# A nanobody against a DUF1285 domain protein, one substitution at a time

## The starting design

The target was a DUF1285 domain-containing protein from Gammaproteobacteria, and the binder was a nanobody, a single antibody domain that reaches its target mainly through three loops, CDR1, CDR2 and CDR3. Residues were numbered sequentially along each chain.

Target sequence: MTDKLDTLAGALPAGKGKAEADWNPPLSGHLDMCIGRDGNWFYQGEPMVREVLVKLFAGILRLEQGCYYLVTPVEKYSITVDGLPFVSRQLEVRDPGPHQQVVVTSNVGDVVVLGSEHPLCFRPAGNAEAVPCIHVRDGLYMLLQRSHFYQLAEMALEQSGDSDSIPGILSCGMLFALHV

Starting binder sequence: QVQLVESGGGSVQAGGSLRLSCAASGQNPFFFLMGWFRQAPGKEREGVAALLIFGGGTYYADSVKGRFTVSLDNAKNTVYLQMNSLKPEDTALYYCAALDGLSRRWLDSETYDYWGQGTQVTVSA

Predicted complex (target, then binder):
Amino acid sequence: MTDKLDTLAGALPAGKGKAEADWNPPLSGHLDMCIGRDGNWFYQGEPMVREVLVKLFAGILRLEQGCYYLVTPVEKYSITVDGLPFVSRQLEVRDPGPHQQVVVTSNVGDVVVLGSEHPLCFRPAGNAEAVPCIHVRDGLYMLLQRSHFYQLAEMALEQSGDSDSIPGILSCGMLFALHV
Amino acid sequence: QVQLVESGGGSVQAGGSLRLSCAASGQNPFFFLMGWFRQAPGKEREGVAALLIFGGGTYYADSVKGRFTVSLDNAKNTVYLQMNSLKPEDTALYYCAALDGLSRRWLDSETYDYWGQGTQVTVSA
Repeated sequence: MTDKLDTLAGALPAGKGKAEADWNPPLSGHLDMCIGRDGNWFYQGEPMVREVLVKLFAGILRLEQGCYYLVTPVEKYSITVDGLPFVSRQLEVRDPGPHQQVVVTSNVGDVVVLGSEHPLCFRPAGNAEAVPCIHVRDGLYMLLQRSHFYQLAEMALEQSGDSDSIPGILSCGMLFALHV
Repeated sequence: QVQLVESGGGSVQAGGSLRLSCAASGQNPFFFLMGWFRQAPGKEREGVAALLIFGGGTYYADSVKGRFTVSLDNAKNTVYLQMNSLKPEDTALYYCAALDGLSRRWLDSETYDYWGQGTQVTVSA
């Protein structure tokens, strides 16, 4: 293997490309890899267009003390993330009403249901102090893009009837505020 | 910090027009609602117009319907109030306000959390 990315992918165990908590190798260096604010991945300044490889690396992404790393059983590299590492691609509301579920799919294929394990919250990203985002795993968040956020706001307004106060959106029996 | 800055006030004869602007700056949250309020000397502050950032909803006090139009320029983060057919009773200090939450009390000043400093509009007979 002569390509660094193919070498990294080849170091992962057979099966799933997800980081395990007990993978704790020493820092191997910095990889010239960037996740942009729109969720696109770049290596050495060039777009990473191999979707399977992007999804594999997304699965081994780890956040430690404010820094992002790709982690295998034997190597650990820091990378750059400009804002949040994931971005919402699709939003679907199942069973609208009191038992509804808000289902969000990330640009790297994560499918999460808004709830206790995947809450909606507001976090700093780039030069913005508070953007709507959904917890995916282990402190990694996906940005809820503006069209999806306003889709939830429209639904919350429709579901409130004539109420003066619209506290938020329901999912999995939990109410999530659509403001800080 | 979010800041709202109004401009475009001034003096005009009755029947004239003015256009107010409200620029939002700073670490801008996702506002859902923006509104215009006014306060004449010796009177309570009253709602004039409001706009939902999504869905195109606009709301007006009865006293200004058909004469005032509120609009949004997303590219500039600016809300406008076009005031036509102005009357002396429109004389007031005009404020821009914003809310980063949802409410159906669009013209109620207690709904809004962010306020500008105000711009004076004077309409002479």

The structures and the binding outcomes alike were computed, not measured, so every effect on binding described here was a prediction.

In the starting model, the binder sat over a target helix running from Arg146 to Ser160 and over the strands and loops beside it. Its CDR1 loop supplied aromatics: Phe30 packed on the target's Val131, Pro132, Arg146 and Phe149, while Phe32 lay against Phe149, Tyr150, Ala153 and Leu178. From CDR2, Ile53 and Phe54 met Tyr150, and Phe54 also reached Ala153 and Glu154. In CDR3, Arg104 hydrogen-bonded to Ser160 and to several backbone positions in the target, and Arg105 formed a salt bridge with Asp164.

## G55K

This variant carried one substitution in CDR2, G55K. Its predicted affinity was essentially unchanged, so the parent sequence stayed as it was. Gly55 had made only slight contact with the target's Glu154, whereas Lys55 packed against it. Phe54 also gained contact with Leu157, but Arg104 lost a backbone-to-backbone hydrogen bond with Asp164. Lysine's positive charge plausibly suited Glu154, with the loss elsewhere perhaps offsetting any benefit.

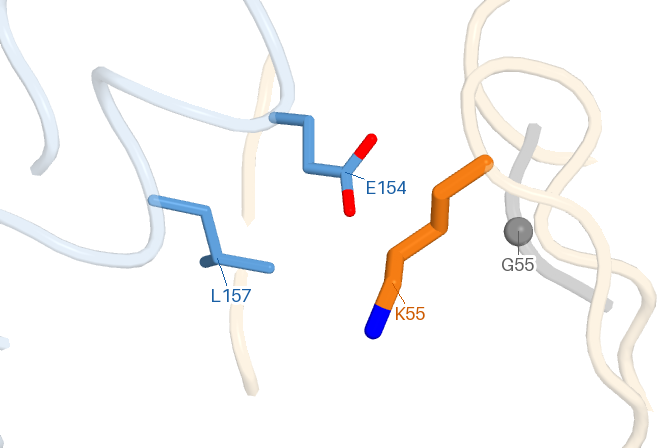
G55K beside the target's Glu154 and Leu157, with the old side chain in gray, the new one in orange and the target residues in blue. The close-ups each come from a single predicted structure, whose polar contacts are dashed; a bond that most other predictions lack is treated as absent in the text.

## I53L

Two residues earlier in CDR2, the next variant carried I53L. It was a better predicted binder than the parent sequence and took its place. Ile53 had packed on the target's Tyr150, and Leu53 did the same. The recorded difference lay next door, where Phe54 now also touched Leu157. Leucine is as greasy as isoleucine but branches differently, which may have let the loop settle better, though the contacts alone did not prove it.

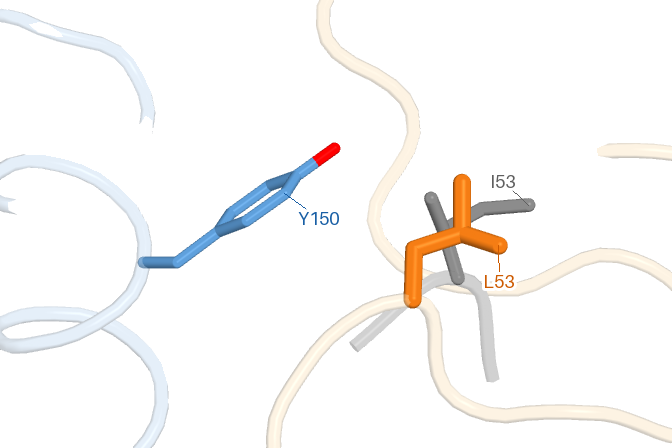
I53L beside the target's Tyr150.

## Q27Y

This variant placed a tyrosine near the start of CDR1, through Q27Y. It was a poorer predicted binder, and the parent sequence was kept. Gln27 had packed on the target's Glu129; Tyr27 lost that contact and only grazed Arg146. The larger aromatic ring probably fitted less well at this edge of the interface than the smaller, polar glutamine.

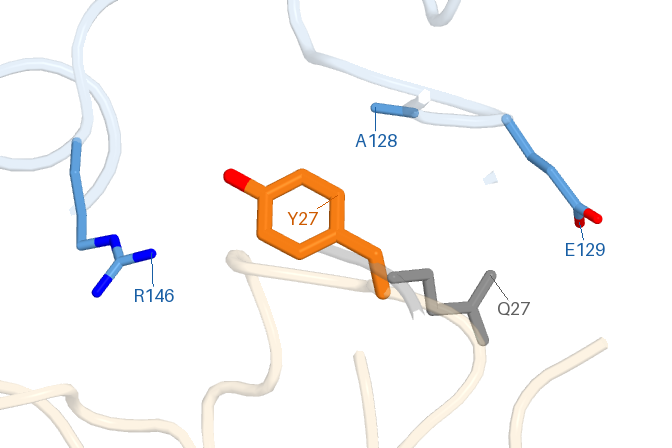
Q27Y with the target's Ala128, Glu129 and Arg146.

## F32L and D100R

Two substitutions came together here, F32L in CDR1 and D100R in CDR3. The pair was favored by the calculation and became the new parent sequence. Leu32 still packed on Phe149, Tyr150 and Ala153 of the target helix, giving up only Phe32's contact with Leu178. Asp100 had barely met Leu178 and His179, while Arg100 formed a salt bridge with Glu129, hydrogen-bonded to the backbone of Ala130 and packed on Val180.

There were losses too, including the hydrogen bond from Phe31's backbone to Tyr150. The reversal of charge opposite Glu129 was a likely contributor, but nothing here separated the two substitutions.

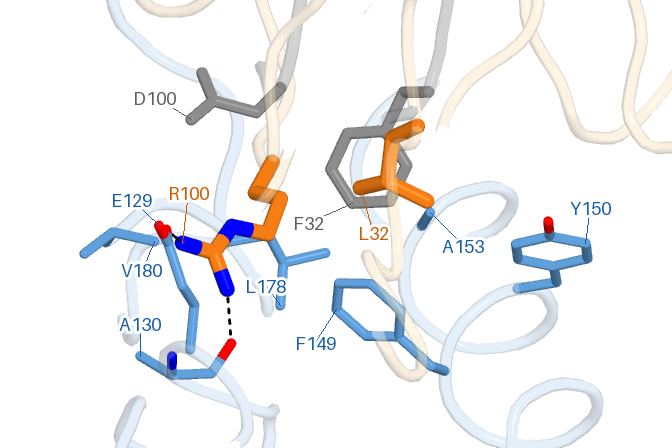
F32L and D100R with the target's Glu129, Ala130, Phe149, Tyr150, Ala153, Leu178 and Val180.

## S103T

The next variant carried S103T, in the middle of CDR3. By the calculation it was on a par with the parent sequence, which did not change. Both Ser103 and Thr103 only brushed the target's Pro167. Nearby, Trp106 gained contact with Leu157 while Arg104 lost its own. One extra methyl group on a side chain with so little contact would be expected to matter little.

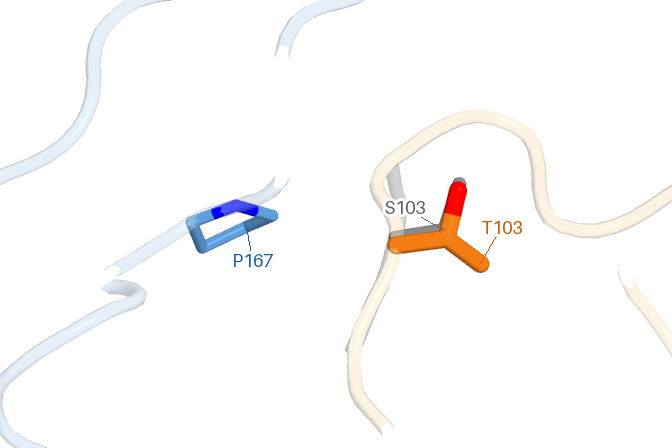
S103T beside the target's Pro167.

## L32V

This variant returned to CDR1 with L32V. The modelled interaction grew weaker, and the parent sequence was retained. Leu32 had packed on Phe149, Tyr150 and Ala153; Val32 kept only Phe149. Phe31's backbone regained its hydrogen bond to Tyr150, but Phe30 lost contact with Leu143. Valine is shorter than leucine, so it probably covered less of the greasy helix face.

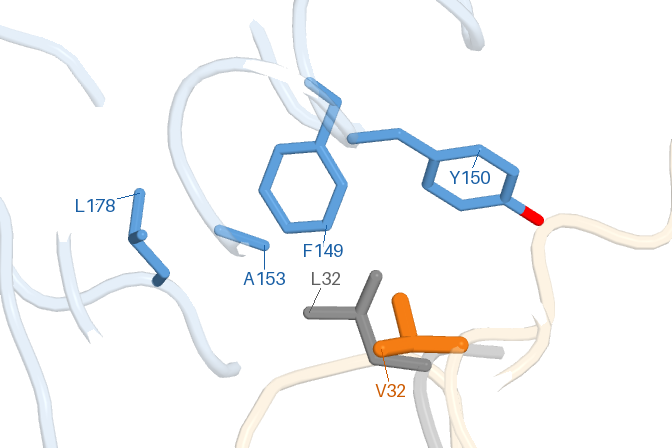
L32V with the target's Phe149, Tyr150, Ala153 and Leu178.

## R100N

Here the new arginine in CDR3 was replaced, through R100N. Predicted affinity held level, and the parent sequence remained in place. Asn100 kept the hydrogen bond to the backbone of Ala130 but lost the salt bridge with Glu129 and the packing on Val180. Elsewhere, Pro29's backbone gained a hydrogen bond to Arg146. The shared polar contact with Ala130 may have been enough to hold the ranking, which would make the salt bridge helpful but not essential.

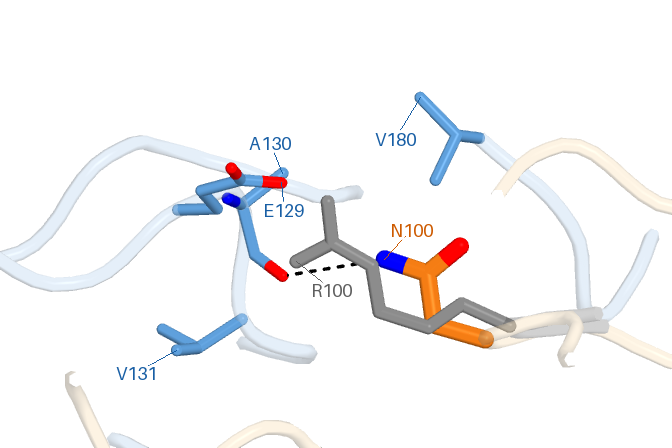
R100N with the target's Glu129, Ala130, Val131 and Val180.

## F54R and R104K

This variant combined F54R in CDR2 with R104K in CDR3. It ranked far worse in the calculation, so neither substitution was carried forward. Phe54 had packed on Tyr150, Ala153, Glu154 and Leu157. Arg104 had packed on Leu157 and hydrogen-bonded to Ser160 and to the backbones of Leu157 and Gly161. Neither replacement side chain could be placed with confidence, so their new contacts were unknown. Exchanging a greasy aromatic for a charged chain at position 54 was a plausible source of harm, but the share owed to each substitution could not be told.

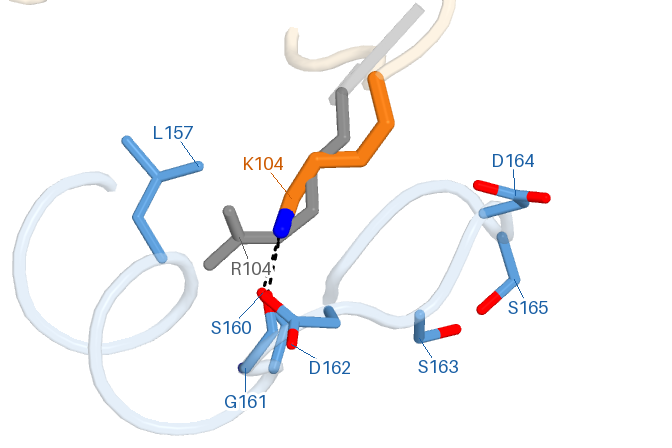
R104K with the target's Leu157, Ser160, Gly161, Asp162, Ser163, Asp164 and Ser165.

## L52F and L102H

The next pair was L52F in CDR2 and L102H in CDR3. Together they were disfavored by the calculation, and the parent sequence stood. Leu52 had scarcely met Leu157, and Phe52 packed on it. Leu102 had packed on Ala153, Leu157, Pro167 and Leu178, with a backbone-to-backbone hydrogen bond to Leu178; His102 kept Leu157, picked up Ile166 and lost the rest. Histidine's greater polarity probably suited that greasy pocket less well, although the two substitutions were never tested apart.

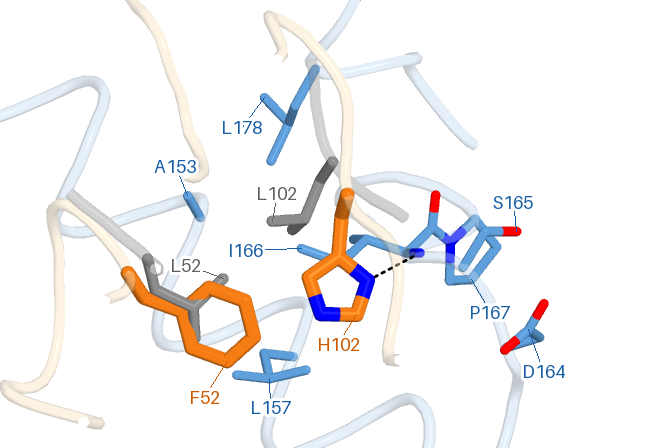
L102H and L52F with the target's Ala153, Leu157, Asp164, Ser165, Ile166, Pro167 and Leu178.

## G101S

This variant carried G101S, between Arg100 and Leu102 in CDR3. It ranked better in the calculation and became the parent sequence. Gly101 had barely reached Leu178 and His179, while Ser101 packed on His179. In CDR1, Asn28 packed on Arg146 and its backbone hydrogen-bonded there, and Pro29 packed on Glu129. Three greasy contacts were lost in exchange, from Phe30 to Leu143, Leu32 to Ala153 and Leu102 to Leu157. Serine offered a small side chain where glycine had none, which may have helped directly, though the CDR1 changes could have contributed as well.

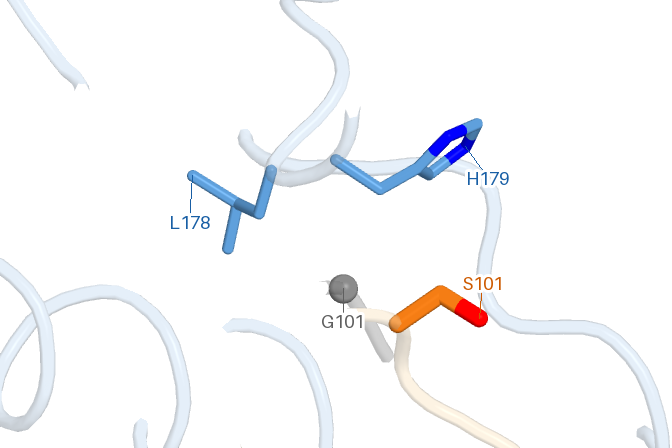
G101S beside the target's Leu178 and His179.

## G55P

Position 55 was revisited with G55P. This variant was a poorer predicted binder, and the parent sequence was left alone. Pro55 touched Glu154 as lightly as Gly55 had. The losses lay elsewhere: Asn28 no longer packed on Arg146, and Pro29 and Tyr114 both let go of Glu129. Proline stiffens a backbone, which may not have suited this loop, but the local contacts did not settle the matter.

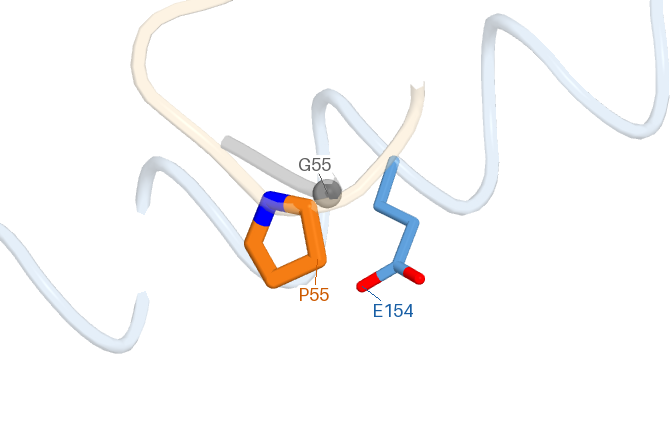
G55P beside the target's Glu154.

## F30W and F31L

Two neighbors in CDR1 changed together, through F30W and F31L. The modelled interaction became far weaker, and the parent sequence was kept. Trp30 still packed on Val131, Pro132 and Phe149, but exchanged Arg146 for Leu143. The hydrogen bond from residue 31's backbone to Tyr150 survived. Asn28 lost its contacts with Arg146, and Pro29 its packing on Glu129. Tryptophan's bulk may have pushed the loop out of place, but F31L could have shared the blame.

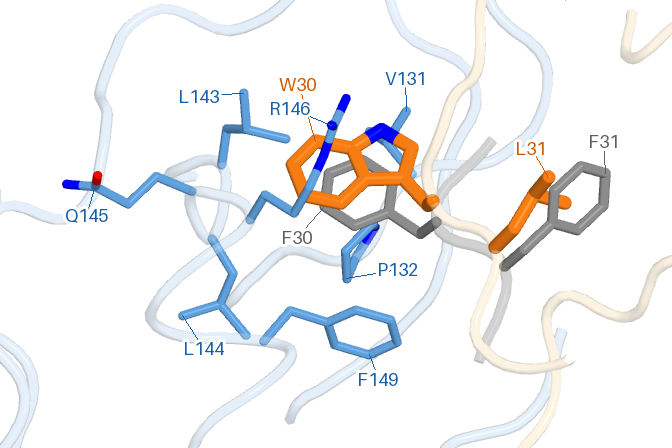
F30W and F31L with the target's Val131, Pro132, Leu143, Leu144, Gln145, Arg146 and Phe149.

## F30W and S103T

This variant paired F30W with S103T in CDR3. It was a poorer predicted binder than the parent sequence, which again went unchanged. Trp30 kept all of Phe30's contacts and added Leu143 and Gln145, while Thr103's side chain gained a hydrogen bond to the backbone of Asp164. Against that, Leu53 lost its packing on Tyr150. The contacts did not readily explain the result. S103T had been neutral alone in an earlier parent sequence, which cast some suspicion on the tryptophan.

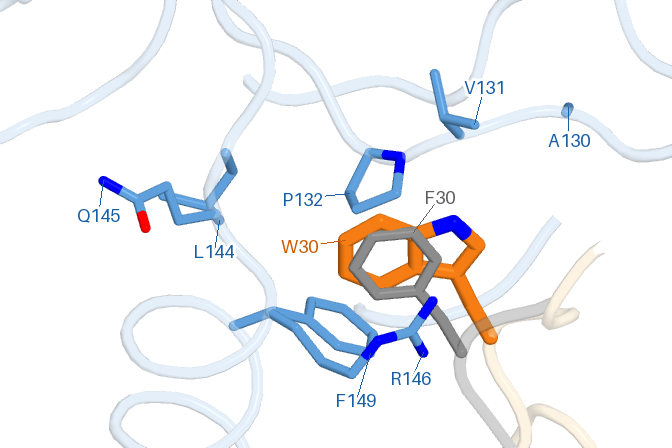
F30W with the target's Ala130, Val131, Pro132, Leu144, Gln145, Arg146 and Phe149.

## F54A and R100S

The next variant joined F54A in CDR2 to R100S in CDR3. Predicted affinity was far lower, and the parent sequence held. Ala54 still touched Tyr150, Ala153 and Glu154 but lost Leu157. Ser100 gave up both the salt bridge with Glu129 and the hydrogen bond to Ala130's backbone, merely grazing Leu178 and His179. Alanine is much smaller than phenylalanine and probably buried less greasy surface, yet the loss at position 100 could also have counted.

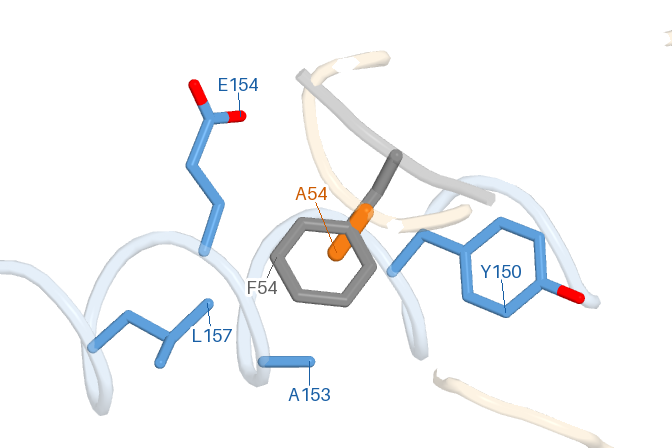
F54A with the target's Tyr150, Ala153, Glu154 and Leu157.

## F54H and R100G

This variant changed the same two positions, through F54H and R100G. It was strongly disfavored by the calculation, and the parent sequence was not replaced. Phe54's packing on Tyr150, Ala153, Glu154 and Leu157 was no longer reliably modelled, since His54 had no dependable placement. The same uncertainty applied to Gly100, which has no side chain to renew Arg100's bonds to Glu129 and Ala130. Histidine is aromatic but more polar than phenylalanine, a likely handicap here, though the effects remained entangled.

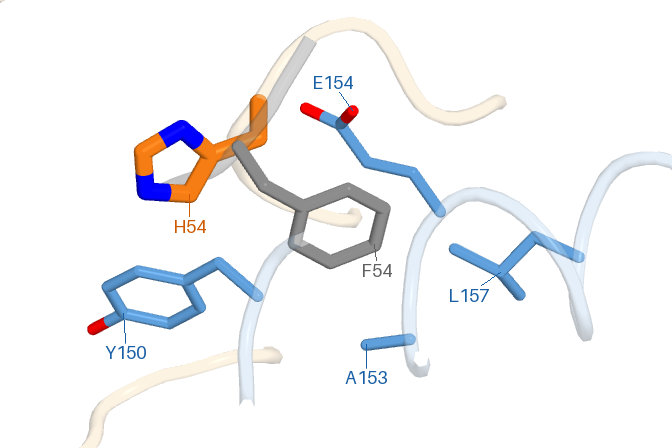
F54H with the target's Tyr150, Ala153, Glu154 and Leu157.

## The final sequence

The best design overall was the one reached with G101S, which carried I53L, F32L, D100R and G101S together. It was a far better predicted binder than the starting design.

Final binder sequence: QVQLVESGGGSVQAGGSLRLSCAASGQNPFFLLMGWFRQAPGKEREGVAALLLFGGGTYYADSVKGRFTVSLDNAKNTVYLQMNSLKPEDTALYYCAALRSLSRRWLDSETYDYWGQGTQVTVSA

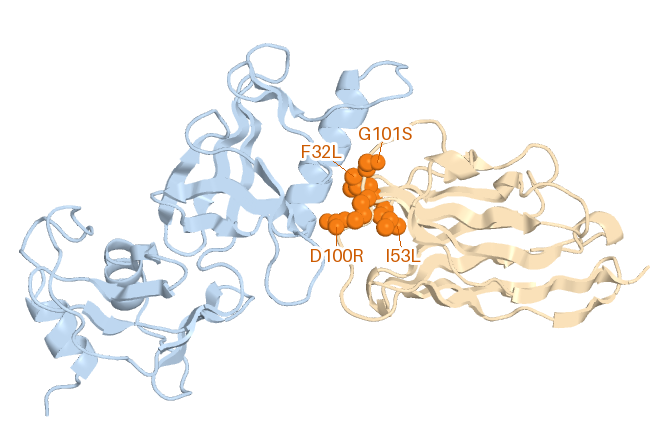
The whole final complex, with the target in pale blue, the binder in pale orange and the side chains that differ from the start as orange spheres.

## What this target wants from a binder

The predictions favored greasy side chains against the target helix. Phe54 looked central: arginine, alanine and histidine there all accompanied large predicted losses, though always alongside a second substitution. At position 32, leucine was favored over valine; its advantage over phenylalanine was never isolated from D100R. Leucine was also preferred to isoleucine at position 53. Phenylalanine remained the safer choice at position 30, since both variants with tryptophan ranked worse, each with a companion substitution.

In CDR3, position 100 favored a side chain able to hydrogen-bond to Ala130's backbone. Arginine and asparagine performed alike, while serine and glycine appeared only in poor variants that also lost Phe54. Serine suited position 101 better than glycine. Keeping Leu102 and Arg104 was the cautious course, as their replacements were tested only in losing pairs.

At the edges, glutamine was preferred to tyrosine at position 27, near Glu129. Position 55 tolerated lysine but not proline, and position 103 accepted serine or threonine. Overall, the predictions advised against polar or shrunken side chains on the greasy helix face, and against added bulk in CDR1.